# Shaping a minibinder against a bacterial cyclophilin-like domain

The binder covered a surface of strands, loops and a short helical turn on a bacterial cyclophilin TM1367-like domain-containing protein. Tryptophan, tyrosine and proline side chains lay there among polar and charged neighbors. The binder itself was a helical protein of 84 residues.

Target sequence: MGERIKITAGPIVLEAELGDTETAREVIKALPIESTAQTWGDEIYFTIPVQMGRDDTARDVVGMGEIGYWPPGRAFCIFFGPTPASEGNEIRAASAVNIIGRVLGDPTVLKQVKDGDIVRLEKKD

Starting binder sequence: DKEEVLQEAADYVKEHLDSEDKDAVLERAIEILSKVKFDYLKAAMIITFLARKGFDLDKVEEHIKKHMGGSEAFLKAVEIVKQQ

Predicted starting complex, target first:
Amino acid sequence: MGERIKITAGPIVLEAELGDTETAREVIKALPIESTAQTWGDEIYFTIPVQMGRDDTARDVVGMGEIGYWPPGRAFCIFFGPTPASEGNEIRAASAVNIIGRVLGDPTVLKQVKDGDIVRLEKKD
Amino acid sequence: DKEEVLQEAADYVKEHLDSEDKDAVLERAIEILSKVKFDYLKAAMIITFLARKGFDLDKVEEHIKKHMGGSEAFLKAVEIVKQQ
Repeated sequence: MGERIKITAGPIVLEAELGDTETAREVIKALPIESTAQTWGDEIYFTIPVQMGRDDTARDVVGMGEIGYWPPGRAFCIFFGPTPASEGNEIRAASAVNIIGRVLGDPTVLKQVKDGDIVRLEKKD
Repeated sequence: DKEEVLQEAADYVKEHLDSEDKDAVLERAIEILSKVKFDYLKAAMIITFLARKGFDLDKVEEHIKKHMGGSEAFLKAVEIVKQQ
């Protein structure tokens, strides 16, 4: 059973549901998290205080609104369209990310987020 | 500007992956990227992208030293990605 979280990224507020994997549980334990966004095409990512290796959920190609954890950067990643790594309209991470959840609602609002925007992750009570 | 430079370099790499002269493609991509500065986290993403497209990280490092003045962000990123 997943955990609901609130994501604030610059002017945008969204909810997400995190899954029940070890990576997702470690993220939940670290909440609340504050960081600063980086963009990678139609992806935002930011460092979080969680260190995990790749797990069995890891994929290079992901779905609209999926949330990943990227081990090389210790980063929470949110995907909302093609990235510089993508071919055509696929949504492709730079390298495999552990799939840990998905955004609820319309993830494309995140196109408004810029490098350096403040991001907060917190449990939704 | 930074997003445009990154996209230009990524598009160039993707368009020329079948080139017989991969080092020339890599060199040009690094020259494009050198137009702006990227912090470490973005550099790590960029270096990961290049590694996943099959470029030799030793050659990547060589071009960073030549065309980016040995950017600390990119050299650190190369070291981290080599350890993956």

All structures and binding changes described here were computed, and none was measured in the lab. Each trial made substitutions in the parent, meaning the best binder up to that point, and was compared with it.

## Trial 1. p.Lys14Ile+p.Asp39Asn

After p.Lys14Ile+p.Asp39Asn, the binder was predicted to hold the target more loosely than the parent did. Lys14, in the binder's first helix, had hydrogen-bonded to the backbone of target Pro84 and Ser86. Isoleucine, whose side chain cannot donate such bonds, only grazed that loop. Binder Asn39 preserved the aspartate's hydrogen bond to target Gln38. The lysine was the likelier loss, although this trial could not separate the substitutions.

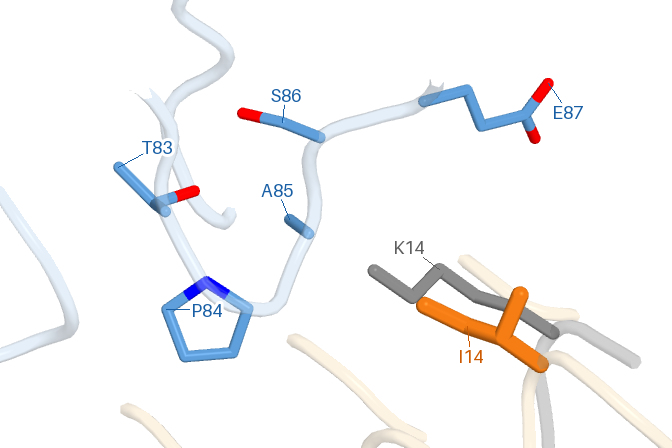
The p.Lys14Ile site beside target Pro84 and Ser86, with the old side chain gray, the new one orange and target residues blue. Each close-up shows one of several predicted models, with close polar atoms joined by dashes; the description keeps to bonds found in a majority of the models.

## Trial 2. p.Leu41Phe

Compared with the parent, the binder carrying p.Leu41Phe showed a large loss of predicted affinity. Leu41, in the binder's third helix, had rested against target Gln38 and Tyr45. Phe41 made a backbone hydrogen bond to Tyr45 but packed against neither residue, and that lost fit probably outweighed the new bond.

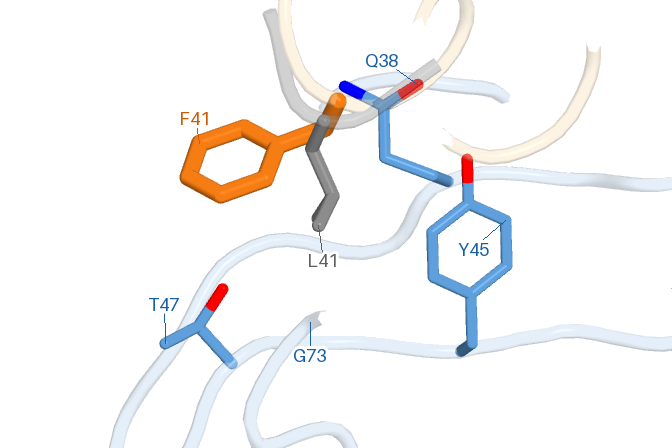
The p.Leu41Phe site with target Gln38 and Tyr45.

## Trial 3. p.Met45Leu

In this binder, p.Met45Leu reduced predicted binding. Met45, also in the third helix, had touched target Trp40, Tyr45, Trp70 and Ala94. Leucine kept the aromatic contacts but missed Ala94. Its branched shape may have suited the space less well than a flexible chain, though the contacts alone did not establish a cause.

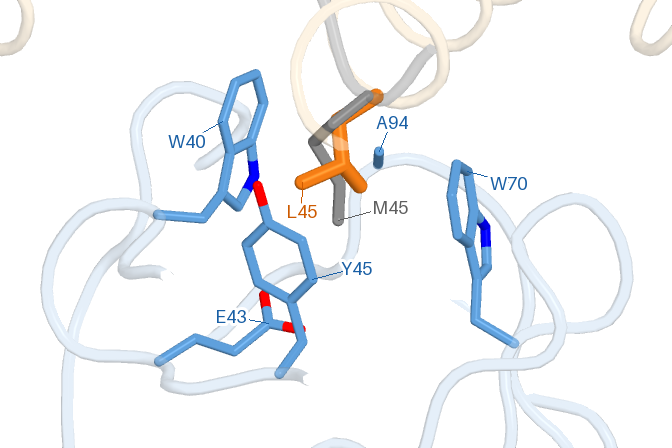
The p.Met45Leu site among target Trp40, Tyr45, Trp70 and Ala94.

## Trial 4. p.Lys42Leu+p.Phe49Leu

The third-helix pair p.Lys42Leu+p.Phe49Leu weakened modelled binding. Binder Lys42 had hydrogen-bonded to target Gln38 and the Thr39 backbone, and formed a salt bridge with Asp115. Leucine retained only the packing against Gln38. At binder position 49, leucine still met target Trp40 but no longer reached Ala85.

The binder also shifted. Its Tyr40 gained contact with target Pro72, while its Leu6 left target Trp40 and its Lys14 lost the loop hydrogen bonds. Either substitution could have been responsible.

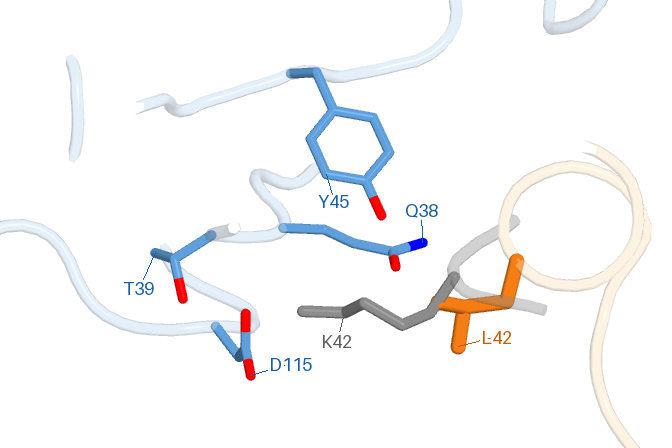
The p.Lys42Leu site with target Gln38, Thr39 and Asp115.

## Trial 5. p.Leu41Pro

When p.Leu41Pro was introduced, the predicted complex was weaker. Proline stayed against target Gln38 and exchanged packing on Tyr45 for a backbone hydrogen bond. Its ring restricts the backbone, which may have been awkward at this end of the helix. The starting design remained the parent.

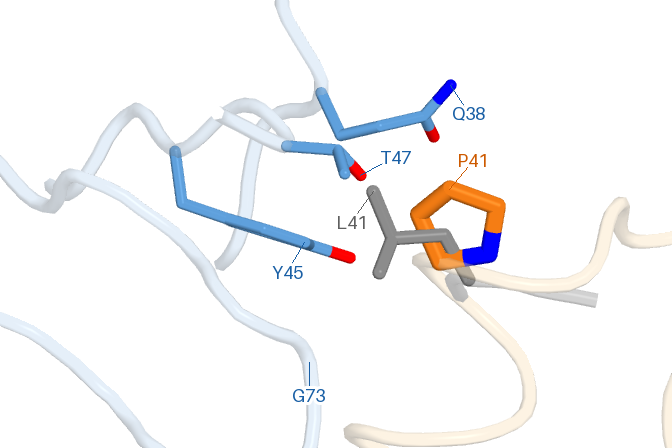
The p.Leu41Pro site near target Gln38 and Tyr45.

## Trial 6. p.Thr48Ser

After p.Thr48Ser, the binder was predicted to grip the target more tightly than the parent did. Thr48, in the third helix, had packed against target Trp70, Ala94 and Ser95, whereas serine only brushed them. Binder Ile80 gained contact with target Pro72, while binder Arg52 left Ser95 and binder Lys53 approached the like-charged target Arg92.

The contacts did not readily explain the gain, but removing a methyl group may have let the helix settle more comfortably. Ser48 was carried forward.

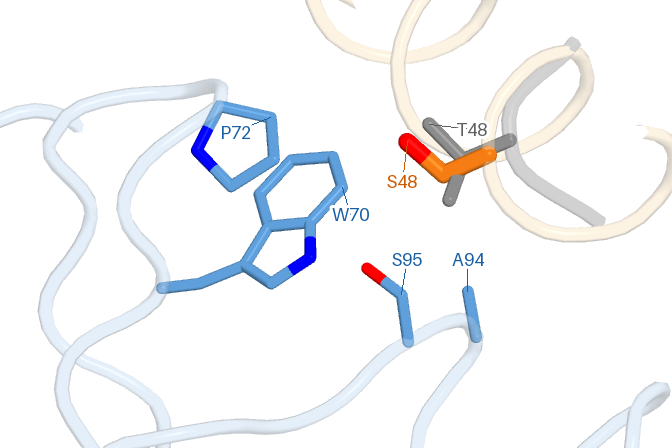
The p.Thr48Ser site facing target Trp70, Ala94 and Ser95.

## Trial 7. p.Ala44Glu

Relative to the parent, the binder carrying p.Ala44Glu lost predicted affinity. Both the old and new side chains at this third-helix position lay against target Trp70. Glutamate found no charged partner, so it probably paid a cost for shedding water beside a largely nonpolar ring.

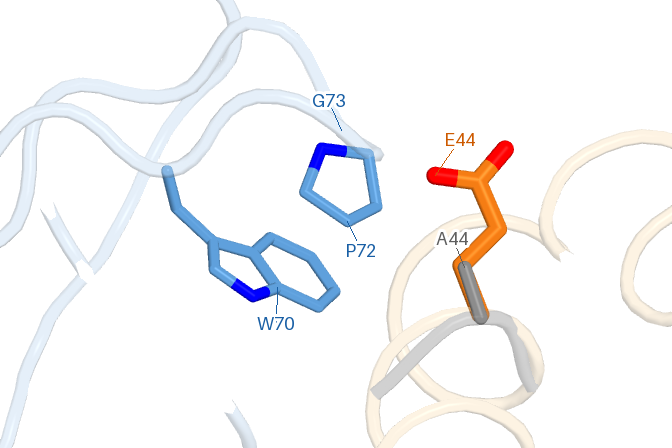
The p.Ala44Glu site beside target Trp70 and Pro72.

## Trial 8. p.Glu27Asp

In this binder, p.Glu27Asp left computed binding essentially unaltered. Neither residue, in the binder's second helix, made lasting contact with the target, and the charge was conserved. The substitution was not kept.

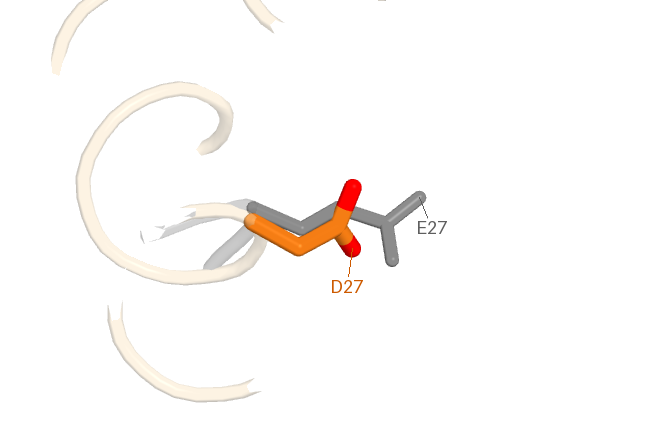
The p.Glu27Asp site, with no target residue near enough to draw.

## Trial 9. p.Lys14Phe

The first-helix substitution p.Lys14Phe weakened predicted binding. Phenylalanine lay against target Ala85 and Glu87 but gave up the hydrogen bonds to the Pro84 and Ser86 backbone. Binder Ala10 lost its contact with Pro84, although binder Ser48 and Arg52 gained packing on target Ala94 and Ser95, respectively. Together with trial 1, this suggested that the loop's exposed carbonyls preferred a hydrogen-bond donor to a hydrophobic neighbor.

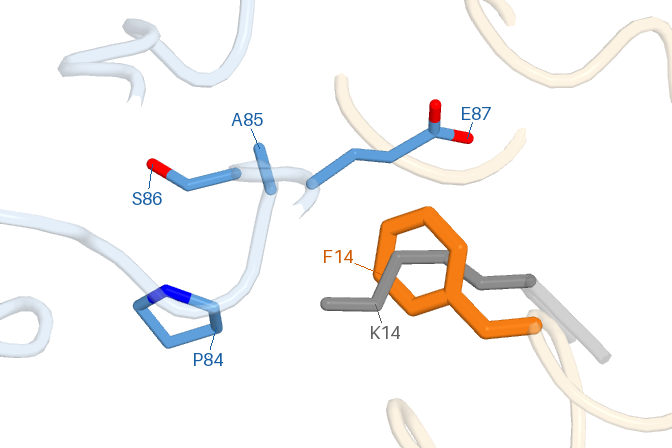
The p.Lys14Phe site along target Pro84, Ala85, Ser86 and Glu87.

## Trial 10. p.Ala44Phe

When p.Ala44Phe was introduced, the modelled complex was much weaker. Phenylalanine reached target Pro72 as well as Trp70, and binder Glu3 gained a hydrogen bond to the target Gly41 backbone. However, binder Leu41 left target Gln38, and binder Phe49 left target Trp40. Binder Arg52 lost its salt bridge with target Asp60 and moved near the positively charged Arg92. The rigid ring probably acted as a wedge, unseating the rest of the helix.

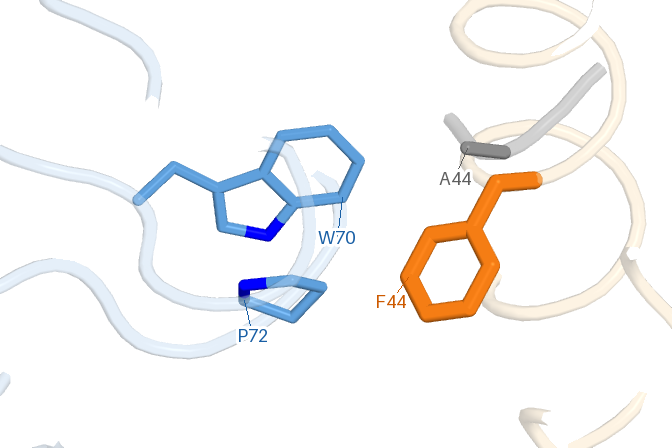
The p.Ala44Phe site against target Trp70 and Pro72.

## Trial 11. p.Ala44Leu

After p.Ala44Leu, the binder was expected to hold the target more firmly than the parent did. Leucine extended alanine's contact with target Trp70 to Pro72, without the disruption seen with phenylalanine. Binder Ser48 also settled against Trp70, while binder Ile80 left Pro72. A medium-sized nonpolar side chain apparently matched this patch, and Leu44 joined Ser48 in the parent.

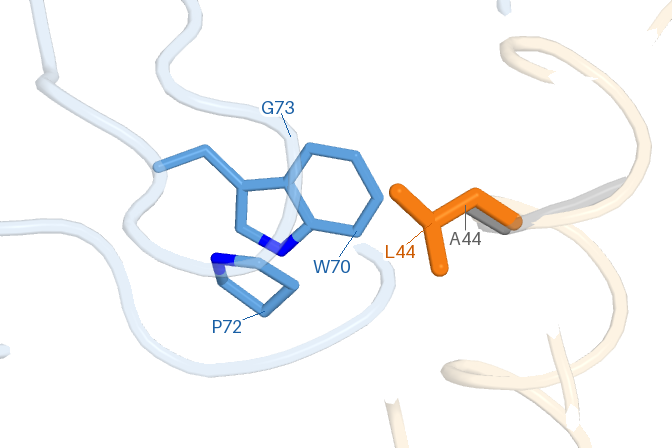
The p.Ala44Leu site next to target Trp70, Pro72 and Gly73.

## Trial 12. p.Met45Arg

Compared with the parent, the binder carrying p.Met45Arg showed no appreciable change in predicted affinity. Arginine's long, unbranched stem maintained packing on target Trp40, Tyr45 and Trp70, and the side chain formed a salt bridge with Glu43. Contact with target Ala94 disappeared, as did the hydrogen bond from binder Lys42 to target Gln38. Gains and losses may have cancelled, and methionine stayed.

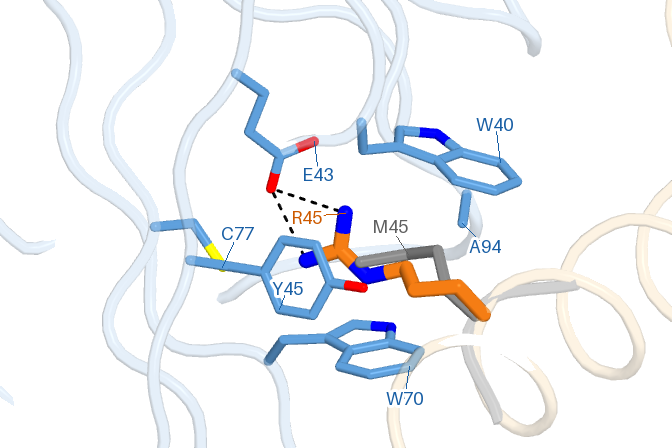
The p.Met45Arg site with target Trp40, Glu43, Tyr45 and Trp70.

## Trial 13. p.Leu41Glu+p.Met45Ala

In this binder, p.Leu41Glu+p.Met45Ala boosted predicted binding. Glu41 remained against target Gln38 and replaced packing on Tyr45 with a backbone hydrogen bond. Of methionine's partners, Ala45 kept only target Trp40. Binder Lys42 gained a further hydrogen bond to target Thr39.

Less bulk may have allowed the helix to seat better, but neither substitution was tested alone, so the credit belonged to the pair. Both were carried forward.

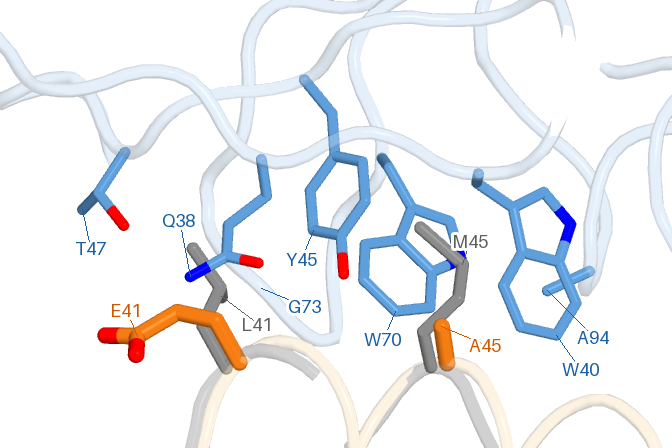
The p.Leu41Glu+p.Met45Ala sites with target Gln38, Trp40, Tyr45 and Trp70.

## Trial 14. p.Asp39Asn

The loop substitution p.Asp39Asn left predicted binding much as it was. Asparagine preserved the hydrogen bond to target Gln38, although binder Lys42 lost its own bond to that residue. A negative charge thus seemed unnecessary here. The parent had changed since trial 1, but this result pointed further toward p.Lys14Ile as the cause of that earlier loss. Asp39 was retained.

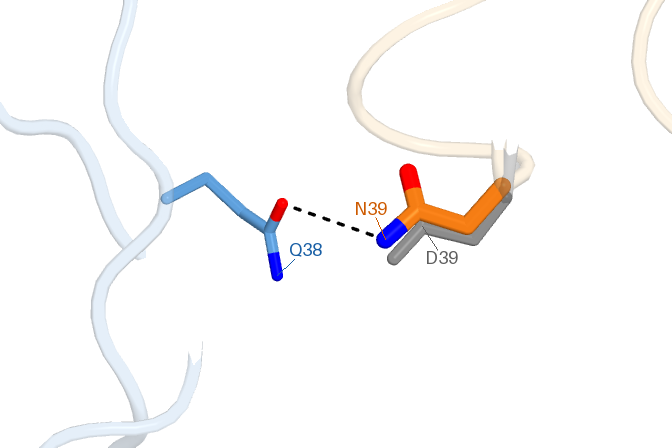
The p.Asp39Asn site beside target Gln38.

## Trial 15. p.Asp39Asn+p.Glu41Trp

When p.Asp39Asn+p.Glu41Trp was introduced, the computed complex was about as tight as the parent's. Asn39 again bonded to target Gln38, and binder Lys42 again lost that bond. Trp41 kept glutamate's contacts and added packing on target Tyr45, Thr47 and Gly73.

The wider contact brought no evident benefit, and the pair was not kept. Its tolerance did suggest that size alone had not caused the loss with phenylalanine in trial 2, though the surrounding residues differed.

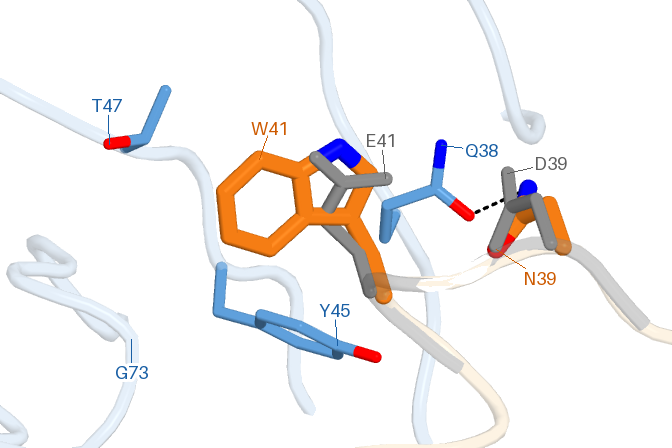
The p.Asp39Asn+p.Glu41Trp sites with target Gln38, Tyr45, Thr47 and Gly73.

## Trial 16. p.Ile80Glu

After p.Ile80Glu, the binder was predicted to hold the target about as tightly as the parent did. Ile80, in the fifth helix, was back against target Pro72 in this parent, and glutamate scarcely reached it. This peripheral contact probably contributed little, and the parent was retained.

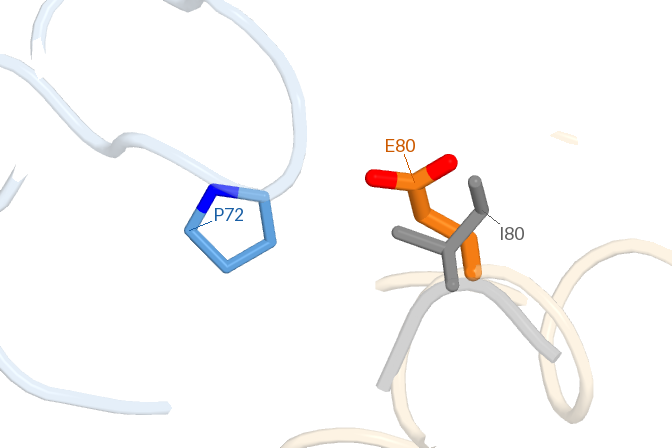
The p.Ile80Glu site near target Pro72.

## The resulting design

The best design emerged from trial 13 and carried p.Leu41Glu+p.Ala44Leu+p.Met45Ala+p.Thr48Ser, all in the third helix. Its predicted binding was far stronger than that of the starting design, and its interface was modelled with confidence.

Final binder sequence: DKEEVLQEAADYVKEHLDSEDKDAVLERAIEILSKVKFDYEKALAIISFLARKGFDLDKVEEHIKKHMGGSEAFLKAVEIVKQQ

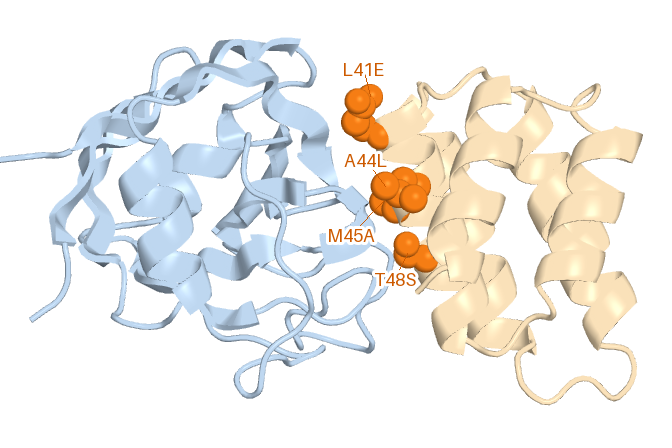
The whole final complex, with the target pale blue, the binder pale orange and side chains differing from the start as orange spheres.

## What the target wanted from a binder

The predictions favored a third helix of carefully sized side chains: leucine at binder position 44 against target Trp70 and Pro72, serine at 48 near Ala94, and glutamate at 41 together with alanine at 45. Binder Leu6, Ala45, Ile46 and Phe49 covered target Trp40, while Leu6 and Ala10 met target Pro84, though most of these were never varied alone.

Around that core, the models favored polar anchors. Binder Lys14 supplied a donor to the target Pro84 and Ser86 backbone, and either aspartate or asparagine at 39 served target Gln38. Binder Lys42, Arg52 and Lys53 paired with target Asp115, Asp60 and Glu87, respectively, although their individual worth was untested. Binder positions 27 and 80 tolerated the substitutions tried.

The predictions argued against hydrophobic residues at binder position 14, glutamate or phenylalanine at 44, phenylalanine or proline at 41, leucine at 45, and leucines at both 42 and 49. Overall, they favored side chains that left the whole helix well seated over those that merely touched more of the target.